A methionine in a loop, with a histidine close by on either side, marked the middle of this site on a blue (type 1) copper domain-containing protein from Pseudomonadota. The binder was a nanobody. Structures and outcomes were all computed, with each change judged by a prediction model's score for the interface rather than by experiment.

Target: MVKEQKDWGIAGDAKAVRRTITLRMTDDMRFAPNHIEVREGDTVRLRAENRGKVLHEIVIGTKAELDAHAEMMKKHPGMEHDEPYMAHVAAGKTGDIVWHFNRAGSFDFACLIAGHYQAGMTGTITVLPRTK

Starting nanobody: QVQLQESGGGLVQAGGSLRLSCAASGTTFRIPIMGWYRQAPGKEREFVAAINRSGKTNYADSVKGRFTISRDNAKNTVYLQMNSLKPEDTAVYYCAVIAIDSSTGAFYDYWGQGTQVTVSS

Co-folded model of the target and the binder:
Amino acid sequence: MVKEQKDWGIAGDAKAVRRTITLRMTDDMRFAPNHIEVREGDTVRLRAENRGKVLHEIVIGTKAELDAHAEMMKKHPGMEHDEPYMAHVAAGKTGDIVWHFNRAGSFDFACLIAGHYQAGMTGTITVLPRTK
Amino acid sequence: QVQLQESGGGLVQAGGSLRLSCAASGTTFRIPIMGWYRQAPGKEREFVAAINRSGKTNYADSVKGRFTISRDNAKNTVYLQMNSLKPEDTAVYYCAVIAIDSSTGAFYDYWGQGTQVTVSS
Repeated sequence: MVKEQKDWGIAGDAKAVRRTITLRMTDDMRFAPNHIEVREGDTVRLRAENRGKVLHEIVIGTKAELDAHAEMMKKHPGMEHDEPYMAHVAAGKTGDIVWHFNRAGSFDFACLIAGHYQAGMTGTITVLPRTK
Repeated sequence: QVQLQESGGGLVQAGGSLRLSCAASGTTFRIPIMGWYRQAPGKEREFVAAINRSGKTNYADSVKGRFTISRDNAKNTVYLQMNSLKPEDTAVYYCAVIAIDSSTGAFYDYWGQGTQVTVSS
């Protein structure tokens, strides 16, 4: 499988995971926590727990990428795709993204299901520069 | 700038089969998902089926079990195998793709011009 480098990192190997961060998703269209901090070079398991009764998702990206993706989802709700930086999570279930944060900066995550994104179902990621 | 060319439509008897094809050309945009819509006279365009690059599919309830979508990633071509056709399947079938400009992150949809499928009773 060829991994694609994104502005916010690259798909990670499960064997390299050193940290799991759990994010709760709820039917009031929120993530908890809605801000996470990682270090450049970390391979992290983001574990999304859907504690609601409707479908939710988590998608990592930049604000611009998430906005563009969300607009296309409104236009084509049946044309969902899968990428290593996203997970769809059924009610009461969990889903994982294994991600290697090899670019420092500020990035975002969101649920891009129509209505959910517009209701503010978003969060932020700070990738701190590697320390010596 | 993706261009889509559909083929395979035509006239068929109820219970028959057709296979639609749609080839994407023109640019090196990523095409994470390809699909089909249809529009019968006097009706709104409706979703039929979609397939992503890994082969995961989604179907409208009205076609589940009768239609099969597939894609050839090397050819950027999507297919719709339509079996057990009914008169209510009569429509213009449109190929649609969602493409991503990897340099800007912009998302675009592209549409074919449509191919007529007519199912006679």

Numbering is sequential along each chain, and changes always refer to the nanobody. Initially, its Ile33, Ala50 and Ile98 surrounded that methionine, the target's Met79. Its Phe107 and Asp109 lay against the target helix bearing Met72 and Lys75. Each mutant was compared with the parent, the best design up to that point.

## Mutant 1

K56L+I98L+D109F ranked far worse than the starting design. No reliable pose emerged. In CDR3, phenylalanine could not replace Asp109's salt bridge to the target's Lys75, a plausible cost, though either leucine may have contributed.

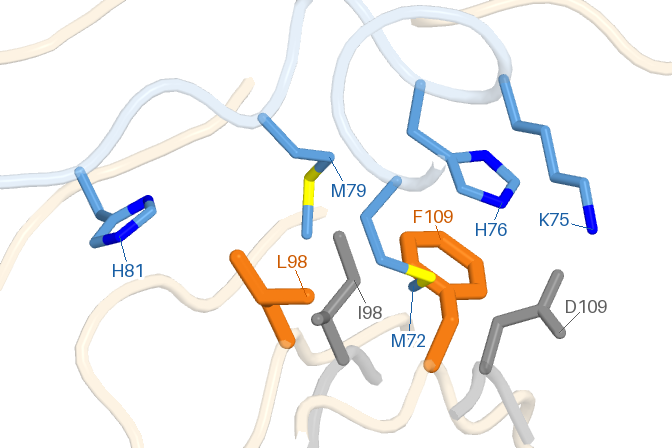
D109F and I98L near target Met72, Lys75, His76 and Met79, with old side chains gray, new ones orange and target residues blue. Each close-up shows one of several predicted models, with close polar atoms joined by dashes; a bond that most other predictions lack is treated as absent in the text.

## Mutant 2

G105A+F107L was superior by the score and became the parent. In CDR3, Ala105 packed against the target's Glu65, which glycine had only grazed. Leu107 kept the ring's contacts with target His69 and Met72 but exchanged Ala68 for His81. The smaller hydrophobe may have fitted better between helix and loop, although neither change was tested alone.

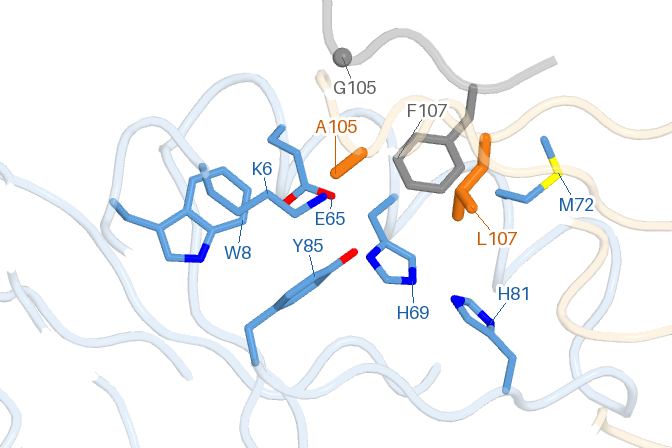
F107L and G105A near target Glu65, His69, Met72 and His81.

## Mutant 3

With R30A+P32V+L107T, predicted affinity fell sharply. CDR1 lost Arg30's salt bridges to target Glu4 and Glu83, and Val32 scarcely reached His81, where proline had packed. Thr107 retained only the target's Met72. A new bridge from the binder's Arg53 to Glu4 apparently could not compensate.

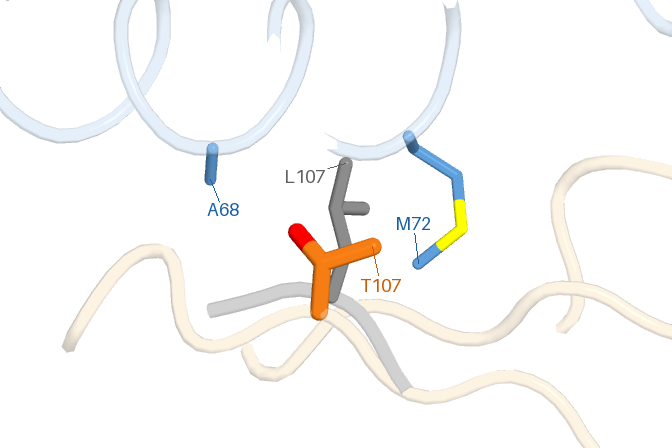
L107T near target Ala68 and Met72, with the old binder laid onto the new pose.

## Mutant 4

N52V+Y108E+D109E was predicted to be strongly deleterious. In CDR2, Val52 packed on the target's His81 but could not make asparagine's hydrogen bond to Asp82. Glu108, like tyrosine, hardly met the target, while Glu109 preserved the polar links to Lys75 and His76. The lost bond or the added charge near an acidic surface may have been responsible.

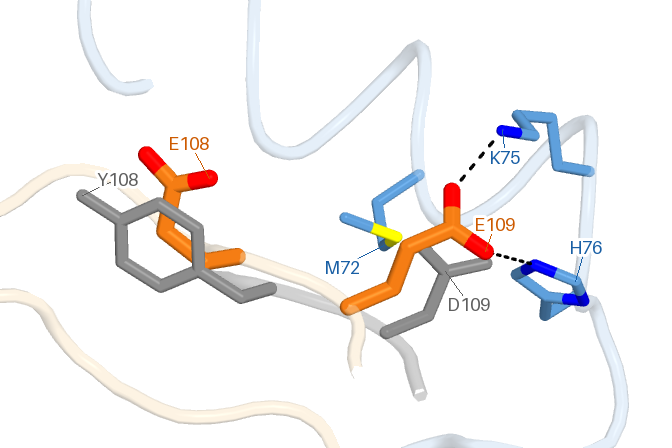
D109E and Y108E near target Met72, Lys75 and His76.

## Mutant 5

A50G+N58D+S103P was markedly inferior by the score. In CDR2, Gly50 lacked the methyl that had rested on the target's Met79, and Asp58 lost asparagine's hydrogen bond to the Gly78 backbone. Pro103 gained a backbone hydrogen bond with target Asp7, seemingly too little to offset the loosened hold on the loop.

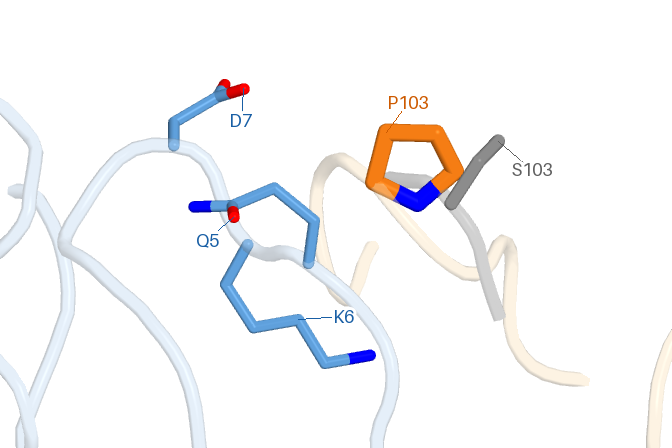
S103P near target Gln5, Lys6 and Asp7.

## Mutant 6

L107Y+D109R was predicted to weaken binding greatly. The model found no convincing pose. Arginine put a positive charge where aspartate had paired with the target's Lys75, and tyrosine may have crowded leucine's place beside Met72.

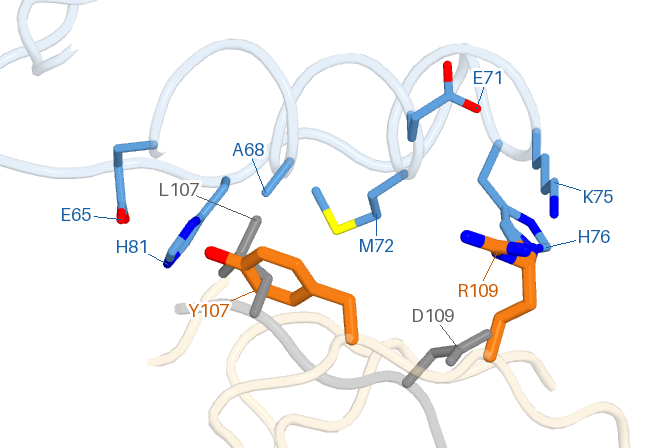
L107Y and D109R near target Met72, Lys75, His76 and His81.

## Mutant 7

Predicted affinity rose with I33S+I98T+S102R, which became the parent. In CDR1, Ser33 kept the target's Met79 but released Glu80 and His81. In CDR3, Thr98 still packed on Met72 and now hydrogen-bonded to His81, while Arg102 turned serine's hydrogen bond with target Glu4 into a salt bridge. The binder's Ser54 also bonded to Asp82, replacing Asn52. Small polar side chains may suit this histidine-rich loop, though the credit could not be divided.

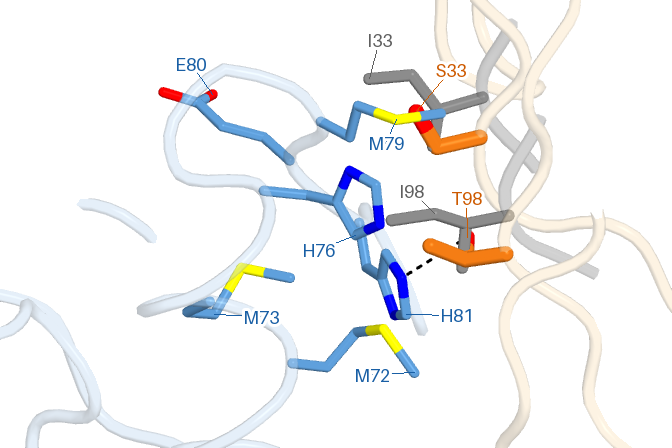
I98T and I33S near target Met72, Met79, Glu80 and His81.

## Mutant 8

K56G+A105G+D109E ranked better and was carried forward. Gly56 gave up a CDR2 salt bridge to the target's Glu80, and position 105 remained marginal to Glu65. Glu109 held the same polar links to target Lys75 and His76 with less packing, and the binder's Arg30 now packed on Glu83. These contacts did not readily explain the gain.

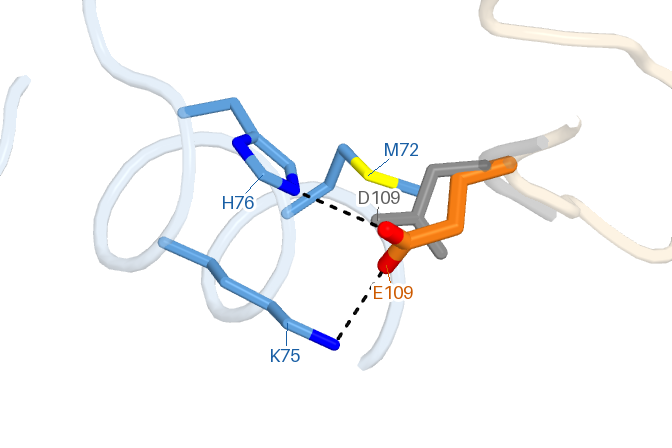
D109E near target Met72, Lys75 and His76.

## Mutant 9

S33R+S54F+E109S ranked much worse, leaving no dependable pose. Arginine was probably too bulky beside the target's Met79, phenylalanine could not hydrogen-bond to Asp82 as Ser54 had, and Ser109 had no charge to offer Lys75.

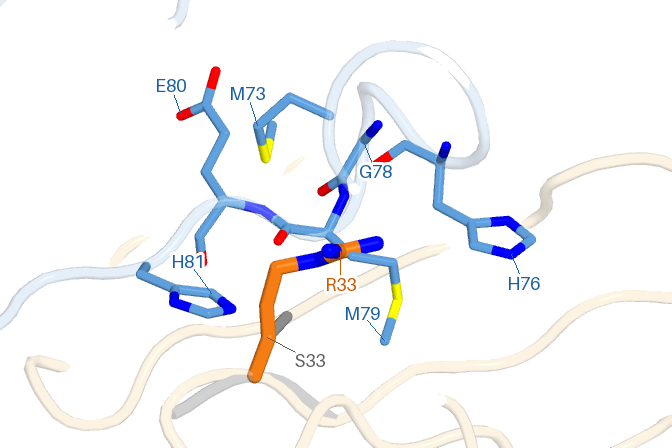
S33R near target Met79, Glu80 and His81, laid onto the parent's pose.

## Mutant 10

For G35K+G105A, predicted affinity dropped steeply. The complex could not be placed with confidence. Ala105 had been tolerated in earlier parents, so suspicion fell on Lys35, a long charged side chain where a CDR1 glycine had just brushed the target's Met79.

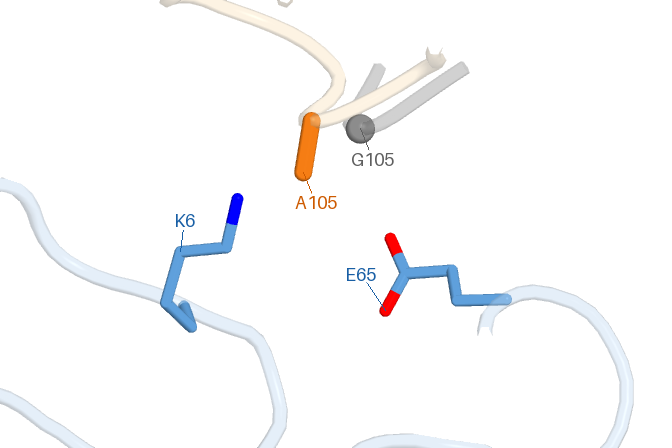
G105A near target Lys6 and Glu65, laid onto the parent's pose.

## Mutant 11

The CDR2 combination A50D+N52Y+R53H was far inferior by the score. Its pose was uncertain. Asp50 would put a charge against the target's hydrophobic Met79, and Tyr52 might not fit where asparagine had packed on His81 and Asp82. Arg53 had been peripheral.

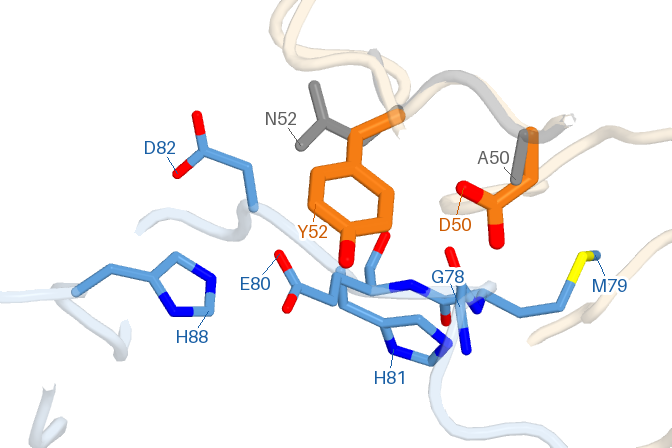
N52Y and A50D near target Met79, His81 and Asp82, laid onto the parent's pose.

## Mutant 12

S33I+T98I+E109D, restoring the starting residues there, was predicted to be highly deleterious. Ile33 regained the target's Glu80 and His81, and Asp109 packed more broadly, but Ile98 could not hydrogen-bond to His81. Extra packing was evidently no advantage, and Arg102, still present, did not preserve the gains.

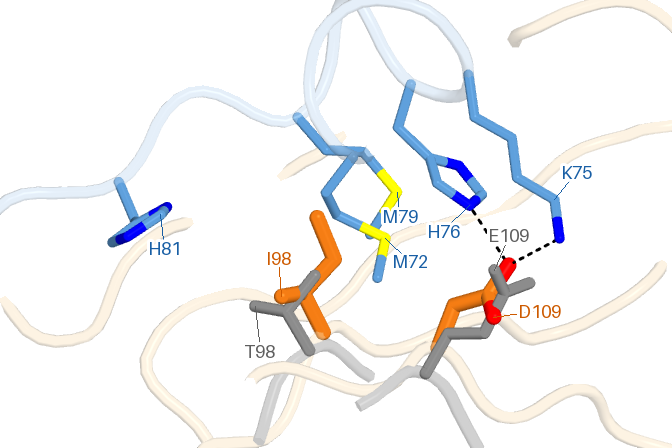
E109D and T98I near target Met72, Lys75, His76 and His81.

## Mutant 13

S33N+R102Y was predicted to weaken binding substantially. Asn33 added hydrogen bonds to the backbone of target Met79 and Glu80. Tyr102 packed on target Glu4 and Lys6, but offered Glu4 only a hydrogen bond in place of arginine's salt bridge. The missing charge may have outweighed the new contacts.

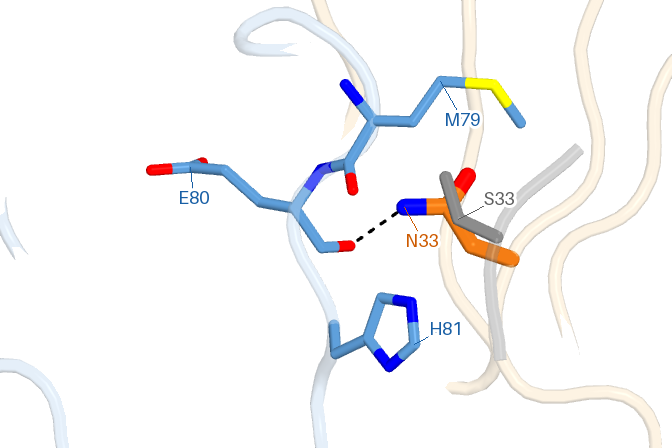
S33N near target Met79, Glu80 and His81.

## Mutant 14

S54V+V97E+I100V ranked far below the parent, without a trustworthy pose. Val54 lacked the hydroxyl that had bonded to the target's Asp82, and Glu97 introduced a charge at the probably buried base of CDR3, near target Met79. Ile100 had only skimmed the target's Lys6 and Tyr85.

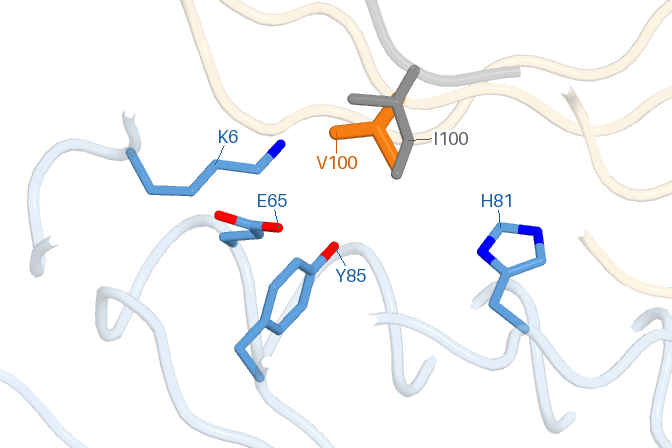
I100V near target Lys6, Glu65, His81 and Tyr85.

## Mutant 15

Predicted affinity fell a long way with M34I+R102K. Position 34 stayed at the fringe of the target's Met79, while Lys102 hardly reached Glu4 and the salt bridge disappeared. Arginine's reach and broad guanidinium group may matter beyond charge, although Ile34 could also have disturbed the nanobody's core.

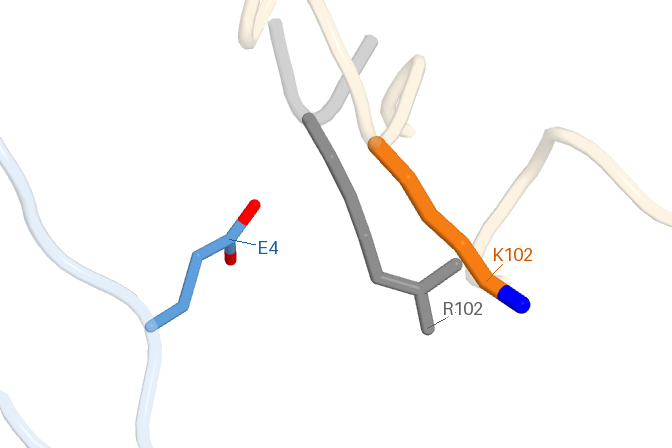
R102K near target Glu4.

## Mutant 16

P32I+T98I+E109A was greatly inferior by the score. Ile32 packed on the target's His81 as proline had, but Ile98 lost the hydrogen bond to it. Ala109 touched target Met72 and His76 without the salt bridge or hydrogen bond. Nonpolar packing again seemed a poor substitute for polar pairing.

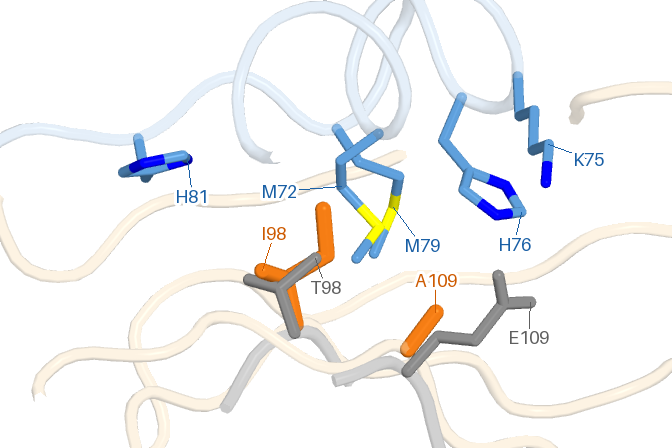
T98I and E109A near target Met72, Lys75, His76 and His81.

## What the target wants

The best design was mutant 8, carrying I33S+K56G+I98T+S102R+F107L+D109E. It ranked far better than the start, and its interface was predicted with confidence.

Final nanobody: QVQLQESGGGLVQAGGSLRLSCAASGTTFRIPSMGWYRQAPGKEREFVAAINRSGGTNYADSVKGRFTISRDNAKNTVYLQMNSLKPEDTAVYYCAVTAIDRSTGALYEYWGQGTQVTVSS

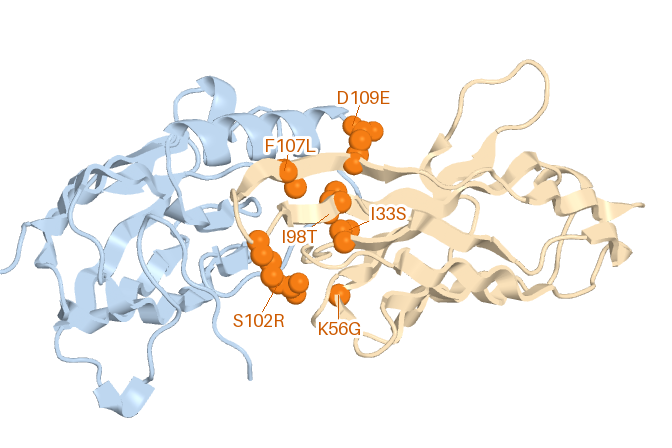
The final complex, with the target pale blue, the binder pale orange and side chains differing from the start as orange spheres.

Because changes always came in groups, individual preferences remain inferences. Around the target's Met79, the predictions favored small binder residues: Ser33, Gly35, Ala50 and Thr98, whose hydroxyl could engage target His81. Against the helix they favored a medium hydrophobe, Leu107, on target Met72, and an acid, Glu109, for Lys75 and His76.

At the edges they favored Arg30 facing target Glu4 and Glu83, Arg102 facing Glu4, and hydrogen bonds from Ser54 to target Asp82 and from Asn58 to the Gly78 backbone. The framework's Tyr37, Phe47 and Trp111, never varied, supported the target loop from His76 to Met79. The predictions argued against bulk or charge beside Met79, losing the acid at 109, replacing either arginine, and trading well-placed polar bonds for hydrophobic contact.